# An antibody Fv against endoribonuclease YbeY

The starting design is an antibody Fv modelled against endoribonuclease YbeY from a Tissierellia bacterium.

Target: MTIYYDGQDKLTPEQKDWIERALETVFRVEGLDQAGEVSISFMDDEAIRQLNLEYRQLDATTDVLSFPQLESLAEAKALDYLFLGDIVINLDQVARQAGEYGHSQARELSYLTVHSLYHLLGFDHLEDDDKQQMRQKEKVIMELLEEI

Starting design: VH: DVQLQESGPSLVKPSQTLSLTCSVTGDVDENEPWSWIRKFPGNRLEYMGYVASNGYTYYNPSLKSRISITRDTSKNQYYLDLNSVTTEDTATYYCANGHLSYWGQGTLVTVSA VL: DIVLTQSPATLSVTPGNSVSLSCRASQSVLILLHWYQQKSHESPRLLIKFAVILASGIPSRFSGSGSGTDFTLSINSVETEDFGMYFCQQRKSPLGTFGGGTKLEIK

Folding the sequences together gives this model.
């Protein structure tokens, strides 16, 4: 799986490593071994607010936006090459959340990456059952990442 | 900064192979894919394909039987081969990074008998 | 296949006036639409990413709007260095397609 970064000059090598490990871990757990690509862009509060207003018509910041190309995990497993789509991450929000929760920015980036990957694989959290399923999958991945 | 420079012949005969080199210098992200794009007379742009950092290639279906994109990571060079050219392949050829935020200067290749 | 239709094909403007360029997609591309400028004898230059975000180093007189199928590039108070070709590109598909371009020329 190839990650296309835009704005990665604002990341440390450790932060990139956590993002890449997060992606690898999701693929291993979900049984995905295909080649593919995903785009990850990094923005500040102002840029992501502007994008959120234009795309979702919400004049508010958010931590991440995801633009999937796949409908479901079943579709992903049926394809030879995976075009997952785009992830946009708000680095200002990462910094605030790391400070508030006493976590590293790398850990917060890995969580947002995992969260976004499940959206790109067709999971959502609009209904309570879907929300619980997605949270459980995220929890499993984060526990595996934090084991060293 | 990243700098890209295309090089190769400016004139190719029909039925021959068009071969171009993209030389990349500067702060190169070794994980970034590299692309070839061409602009035809009349200003139409066509995304030809790319090579990813792991060697995976993805080609425009209209070119799939004729195109090869390869790389030499030790030289930071990326190569385009387009087989069996016709006059319809006359264009300015560009290399670019995966996000198309850096482009080479372009090289005009004319296919003529 | 996603087809991008740009209009007008040519737009003549006196420097100091403002213009809008249109890009229409045959199906929704969300906000995965990017704008490029190409001046005569130069390489394309990324202007706007994700329909609305100015690329690094791009003057604030450029702006973008739209989502889904209808997109606009706006230039407020056109300057002499702005004349040239403008292309939209969708990146919802793996090899993103380009529009046919709009030529911005001096009136």
């Amino acid at each position: 799986m190839t990650i296309y970064y835009d704005g990665q000059d604002k990341l440390t090598p450790e932060q990139k490593d956590w993002i890449e490990r997060a992606l690898e871990t999701v693929f291993r757990v979900e049984g995905l071994d295909q080649a593919g690509e995903v785009s990850i862009s990094f923005m500040d509060d102002e840029a992501i607010r502007q994008l959120n207003l234009e795309y979702r018509q919400l004049d508010a910041t958010t931590d991440v936006l995801s633009f999937p190309q796949l409908e479901s995990l079943a579709e992903a497993k049926a394809l030879d090459y995976l075009f997952l789509g785009d992830i946009v991450i708000n680095l200002d929000q990462v910094a605030r959340q790391a400070g508030e929760y006493g976590h590293s920015q790398a850990r917060e980036l890995s969580y947002l990456t995992v969260h976004s990957l499940y959206h790109l694989l067709g999971f959502d959290h609009l209904e309570d059952d879907d929300k619980q399923q997605m949270r459980q999958k995220e929890k499993v991945i984060m526990e595996l990442l934090e084991e060293i | 900064d990243v700098q890209l420079q295309e090089s190769g012949p400016s004139l190719v005969k029909p039925s021959q192979t068009l071969s171009l080199t993209c030389s990349v210098t500067g702060d190169v992200d070794e994980n970034e894919p590299w692309s070839w794009i061409r602009k035809f007379p009349g200003n139409r742009l066509e995304y030809m394909g790319y090579v990813a950092s792991n060697g995976y290639t993805y080609y425009n279906p209209s070119l799939k039987s004729r195109i090869s994109i390869t790389r030499d990571t030790s030289k930071n060079q990326y190569y385009l081969d387009l087989n069996s050219v016709t006059t319809e392949d006359t264009a300015t050829y560009y290399c670019a990074n995966g996000h198309l935020s850096y482009w080479g200067q372009g090289t005009l290749v004319t296919v003529s008998a | 296949d996603i087809v991008l239709t740009q209009s007008p094909a040519t737009l003549s403007v006196t420097p100091g006036n403002s213009v809008s360029l249109s890009c229409r997609a045959s199906q929704s591309v969300l906000i995965l639409l990017h704008w490029y400028q190409q001046k005569s004898h130069e390489s394309p230059r990324l202007l706007i990413k994700f329909a609305v975000i100015l690329a690094s180093g791009i003057p604030s007189r450029f702006s973008g709007s739209g989502s889904g199928t209808d997109f606009t590039l706006s230039i407020n108070s056109v300057e002499t260095e702005d004349f040239g070709m403008y292309f939209c590109q969708q990146r919802k598909s793996p090899l993103g397609t380009f529009g046919g371009g709009t030529k911005l020329e001096i009136k």

Numbering is sequential along each chain. Antibody residues are marked heavy or light, and unmarked residues belong to the target.

The heavy chain lies against the strand carrying Y4 and D6 and reaches E37, Y81 and F83. The light chain covers helical residues from A47 to Y55 and strand residues including M43, F67 and V88. All structures and outcomes here come from computational prediction and assessment of the interface, not from measurement. Each variant is built on the best design so far, called the template.

## Light L30->W + light K49->D

Light L30 rests on Y55 and F67, and light K49 forms a salt bridge with D6. Predicted binding is much weaker. No reliable pose emerges, but aspartate may repel D6 and tryptophan may be too bulky.

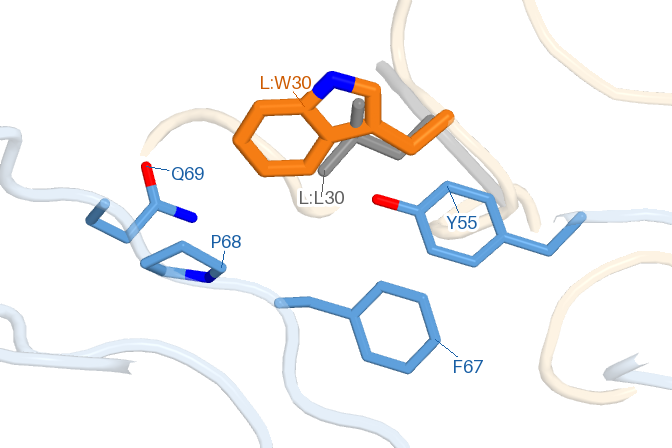
Light L30->W near Y55 and F67, with the old side chain gray, the new one orange and target residues blue. In every panel, a dashed line is a polar contact in that particular model; the text counts only contacts that most of the models share.

## Heavy D29->E + light L32->M

Heavy D29 hydrogen-bonds to Q8, while light L32 touches F67 and D86. The pair is computed to be unfavorable. Glutamate trades the hydrogen bond for a salt bridge with K16, and methionine keeps leucine's partners. Light L30 loses F67, a cost the new contacts may not repay.

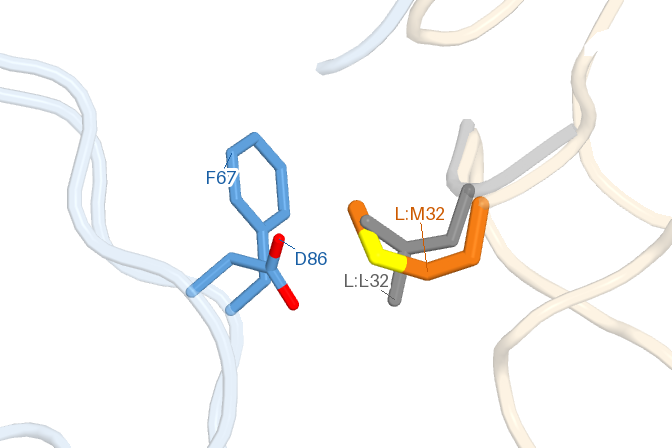
Light L32->M beside F67 and D86.

## Light I53->V + light K92->R

Light I53 contacts M43, A47 and Q50, and the light K92 backbone hydrogen-bonds to Q69. The change is predicted to be helpful and becomes the template. Valine gives up Q50, while arginine adds packing and a side-chain hydrogen bond to Q69. That polar contact may explain the gain, though neither substitution is tested alone.

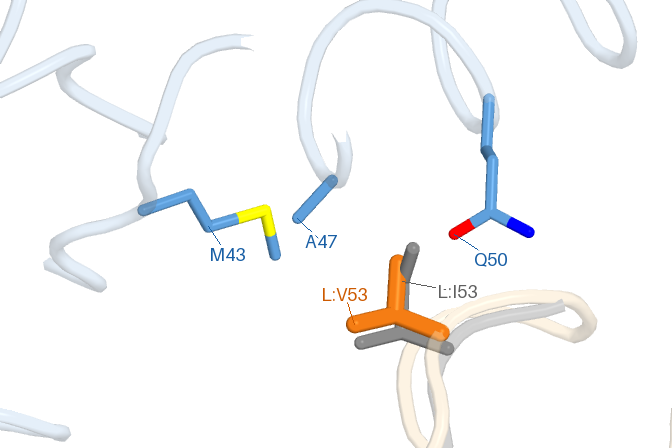
Light I53->V with M43, A47 and Q50.

## Light F50->L + light V53->I + light R91->H

Light F50 sits among S41, M43, L51, D86 and V88. Light V53 touches M43 and A47, and light R91 grazes Y4, Q69 and F83. This variant is expected to be a weaker binder. Isoleucine adds Q50 and L51 and histidine stays peripheral, but leucine keeps only L51, probably underfilling the ring's site.

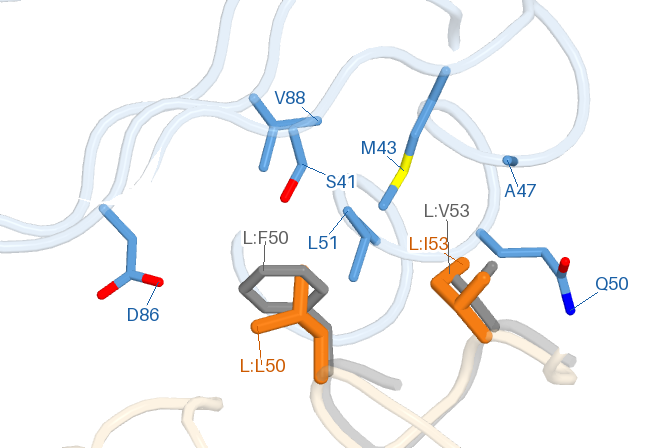
Light F50->L + light V53->I around M43, L51 and V88.

## Light F50->Y + light V52->R

Light F50 occupies its largely nonpolar site, and light V52 lies against Q50, L51 and E54. The result is computed to be strongly unfavorable. Tyrosine hydrogen-bonds to D86, and arginine forms a salt bridge with E54 but loses L51. Stripping water from these polar groups may cost more than their bonds return.

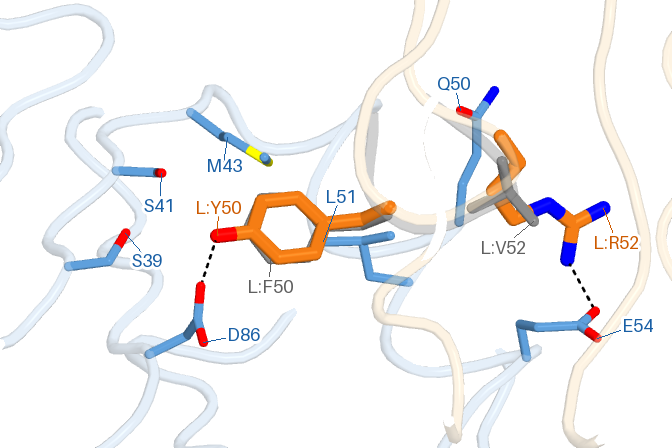
Light F50->Y + light V52->R near L51, E54 and D86.

## Heavy Y56->F + heavy Y58->L + heavy G98->H

Both tyrosines touch Y81, heavy Y56 also meets A35, and heavy G98 hardly reaches Y4. Predicted binding is stronger, and all three substitutions carry forward. Phenylalanine spans Y81 and F83, histidine packs against Y4, and leucine has no stable partner. The added ring packing plausibly outweighs the lost contacts, which include heavy Y50's hydrogen bond to Y81.

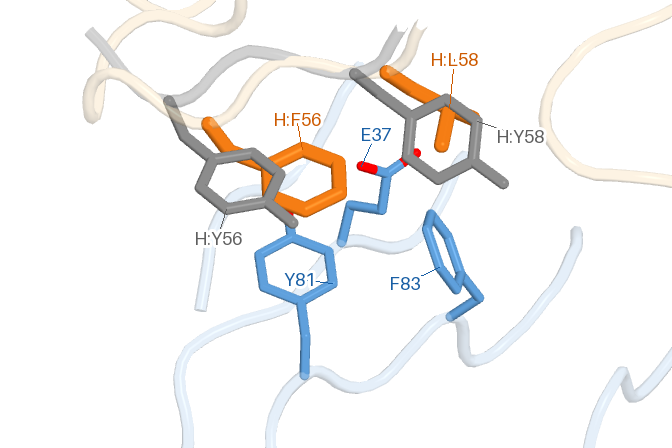
Heavy Y56->F + heavy Y58->L near Y81 and F83, with the old binder laid onto the new pose.

## Light I31->G + light R92->A

Light I31 contacts L51, E54, Y55 and F67, while light R92 hydrogen-bonds to Q69 and the P68 backbone. The substitutions are predicted to be harmful. Both small replacements only skim the target, so lost packing and hydrogen bonds are the likely cause.

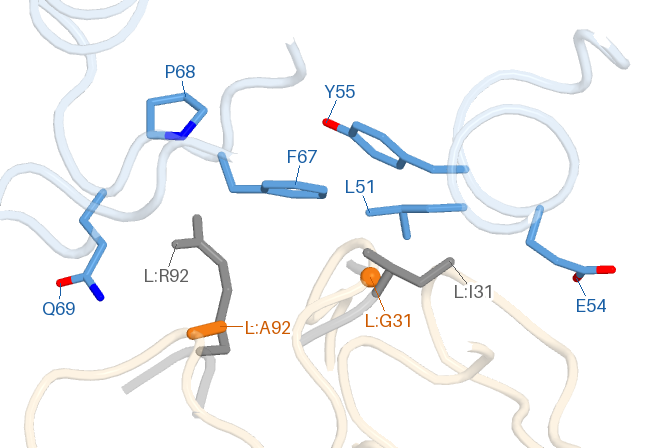
Light I31->G + light R92->A with Y55, F67, P68 and Q69.

## Heavy Y50->F + heavy F56->N + light F50->S + light R91->K

Heavy Y50 hydrogen-bonds to E37, and heavy F56 covers Y81 and F83. Light F50 fills the site around M43, and light R91 brushes Q69. A far weaker binder is expected. The pose is too uncertain to assign contacts, but removing two rings and a bonding hydroxyl probably undermines both chains.

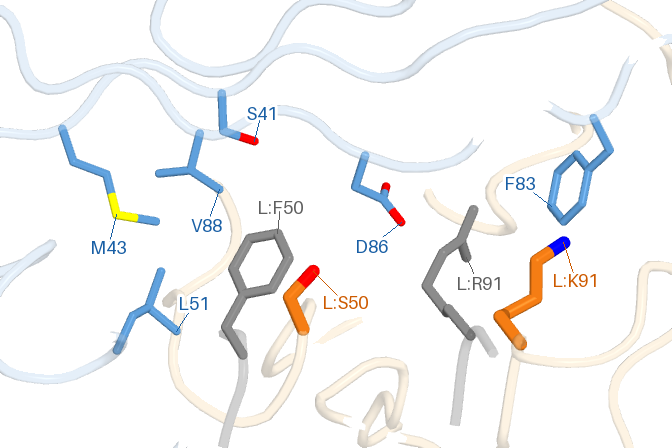
Light F50->S + light R91->K with M43, L51, F83 and V88.

## Heavy Y50->S + light I31->V + light V53->S + light P94->Y

Heavy Y50 bonds to E37, light I31 meets the patch around Y55, light V53 touches M43 and A47, and light P94 rests on F83. The set is computed to be unfavorable. Valine and tyrosine retain the old partners, whereas the serines lose E37 and A47. Those losses, with others at Y4, D6 and Q8, may account for the result.

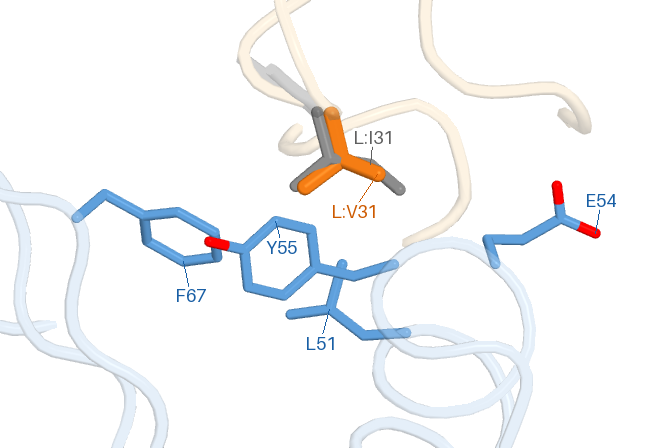
Light I31->V against L51, E54, Y55 and F67.

## Heavy P33->A + heavy A52->N + light L30->I + light I31->V

Heavy P33 packs against Y4, which heavy A52 scarcely reaches. Light L30 and light I31 share Y55 and F67. This combination is computed to be favorable and becomes the template. Asparagine hydrogen-bonds to Y4 and Y81, heavy N54 gains a bond to T2, and the other replacements keep their contacts. An amide suits tyrosine hydroxyls, so the new bonds are a plausible explanation, though their effect is not isolated.

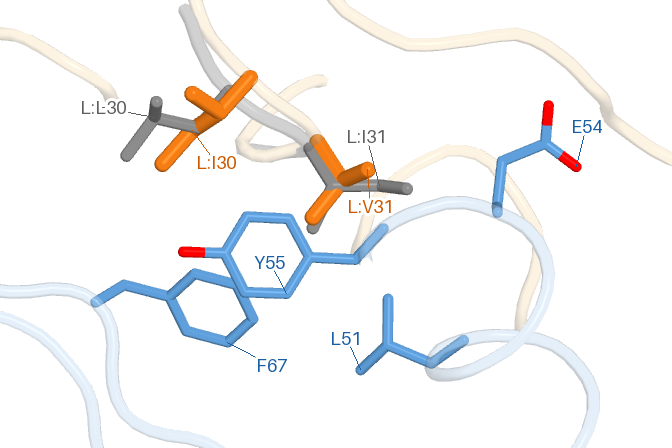
Light L30->I + light I31->V beside Y55 and F67.

## Heavy Y50->W + light V31->S

Heavy Y50 bonds to E37, and light V31 touches L51, E54, Y55 and F67. Predicted binding weakens. Tryptophan reaches Y81 and F83 but drops E37, serine keeps only F67, and heavy N52 loses Y4. Both polar pairing and helix packing appear to suffer.

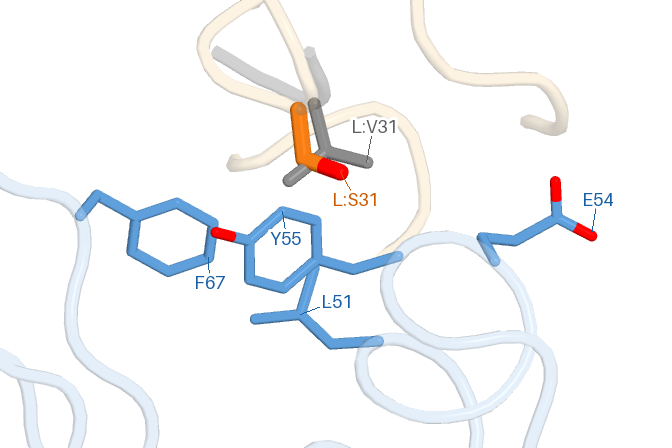
Light V31->S with L51, E54, Y55 and F67.

## Heavy F56->L + light K49->R + light V53->F

Heavy F56 covers Y81 and F83, light K49 pairs with D6, and light V53 meets M43 and A47. Together the changes are predicted to be harmful. Arginine keeps the salt bridge and bonds to S41, while phenylalanine gains no partners. Leucine's loss of F83 may contribute, as may hydrogen bonds lost elsewhere to Q8 and P68.

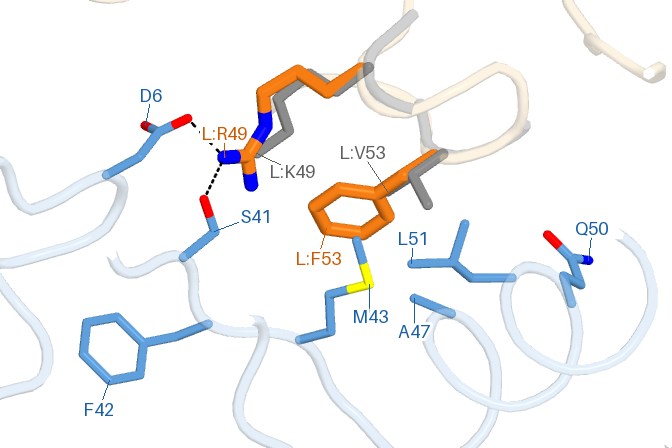
Light K49->R + light V53->F near D6, S41, M43 and A47.

## Heavy H98->L + light V52->L + light P94->L

Heavy H98 touches Y4, light V52 contacts Q50, L51 and E54, and light P94 meets F83. The variant is expected to bind more weakly. Every leucine keeps the same partners, so the contacts do not explain this.

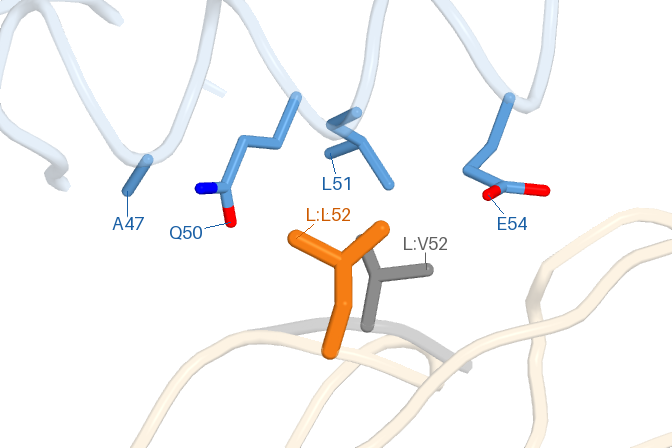
Light V52->L beside Q50, L51 and E54.

## Heavy N31->D + light R92->K

Heavy N31 lies loosely by T2, I3, Y4 and E20, and light R92 bonds to P68 and Q69. The pair is predicted to be harmless but no improvement, so the template stays. Aspartate sits near the like-charged E20 and lysine keeps only the backbone bond to Q69, apparently at little net cost.

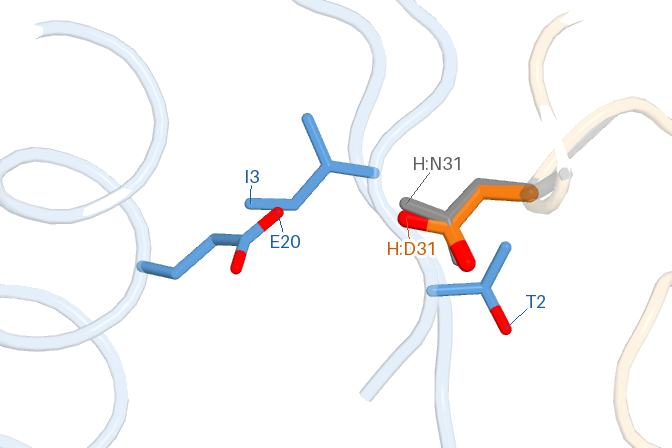
Heavy N31->D near T2, I3 and E20.

## Heavy N54->S + light L32->F + light F50->E

Heavy N54 bonds to T2, light L32 touches F67, and light F50 contacts M43, L51, D86 and V88. Predicted binding is weaker. The new phenylalanine adds D86, but serine loses the T2 bond and glutamate makes little contact. A carboxylate probably suits neither the nonpolar site nor nearby D86.

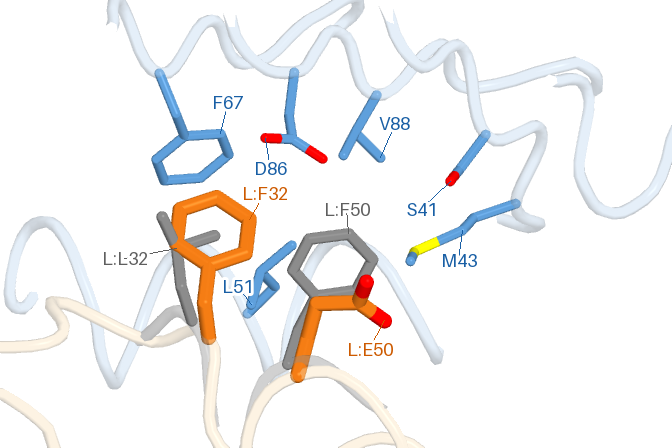
Light L32->F + light F50->E around M43, L51, F67 and D86.

## Heavy A33->T + heavy N54->R + heavy F56->S + light L32->Y

Heavy A33 touches Y4, heavy N54 bonds to T2, heavy F56 spans Y81 and F83, and light L32 meets F67. This set is predicted to be very harmful. Threonine keeps Y4 and tyrosine adds hydrogen bonds at F67 and D86, but arginine and serine find no lasting partners. Heavy N52 and heavy H99 also lose contacts, suggesting a broadly loosened heavy chain.

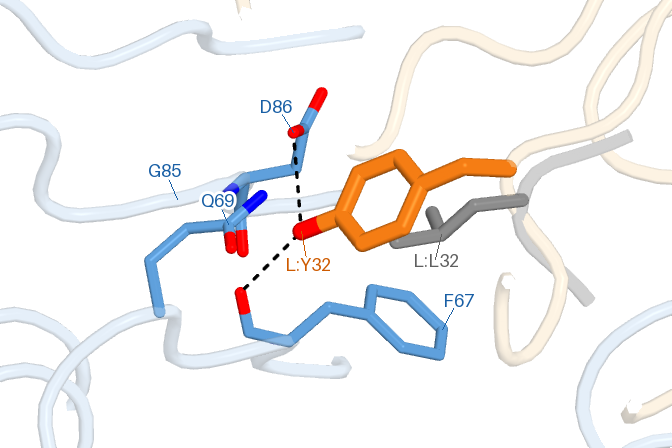
Light L32->Y beside F67 and D86.

## Heavy N31->M + heavy H99->Y + light V52->E

Heavy N31 is peripheral, heavy H99 packs against Y4 and D6 and bonds to S39, and light V52 touches Q50, L51 and E54. The combination is computed to be unfavorable. Methionine gains packing on T2, I3 and E20, and tyrosine trades the S39 bond for one to the Y4 backbone. Glutamate bonds to the L51 backbone but lies near E54, where repulsion may outweigh the gains.

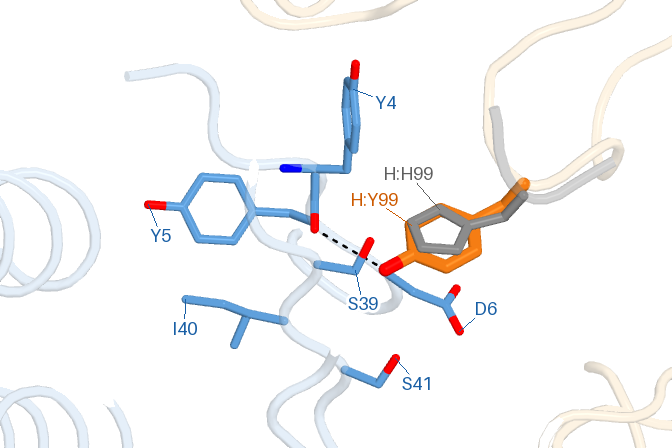
Heavy H99->Y with Y4, Y5, D6 and S39.

## The final design

The best design carries heavy P33->A + A52->N + Y56->F + Y58->L + G98->H on one chain and light L30->I + I31->V + I53->V + K92->R on the other. Its interface is modelled with confidence, and predicted binding is much stronger than at the start.

Final design: VH: DVQLQESGPSLVKPSQTLSLTCSVTGDVDENEAWSWIRKFPGNRLEYMGYVNSNGFTLYNPSLKSRISITRDTSKNQYYLDLNSVTTEDTATYYCANHHLSYWGQGTLVTVSA VL: DIVLTQSPATLSVTPGNSVSLSCRASQSVIVLLHWYQQKSHESPRLLIKFAVVLASGIPSRFSGSGSGTDFTLSINSVETEDFGMYFCQQRRSPLGTFGGGTKLEIK

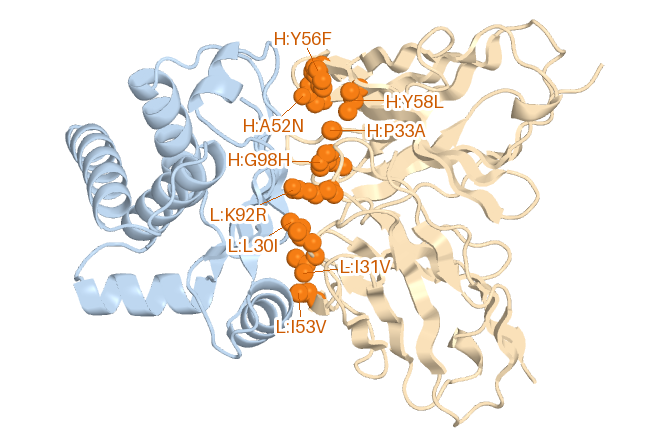
The final complex, with the target pale blue, the binder pale orange and side chains that differ from the start as orange spheres.

## What this target wants

Because substitutions are tested in groups, preferences at single positions are inferences.

On the light chain, the predictions favor nonpolar packing: light F50 against M43, L51 and V88, with compact aliphatic residues at light 30, 31, 32, 52 and 53. Around these, they favor a positive charge at light 49 for D6 and a long basic side chain at light 92 by Q69.

On the heavy chain, they favor rings at heavy 56 against Y81 and F83 and at heavy 98 and 99 against Y4. Hydrogen bonds support this packing, from heavy Y50 to E37, heavy N52 to Y4 and Y81, and heavy N54 to T2.

The predictions argue against replacing light F50, removing the ring at heavy 56, shrinking light 31 to glycine or serine, and placing acids near D6, E54 or D86. Extra hydrogen bonds or salt bridges do not rescue the variants that give up central packing.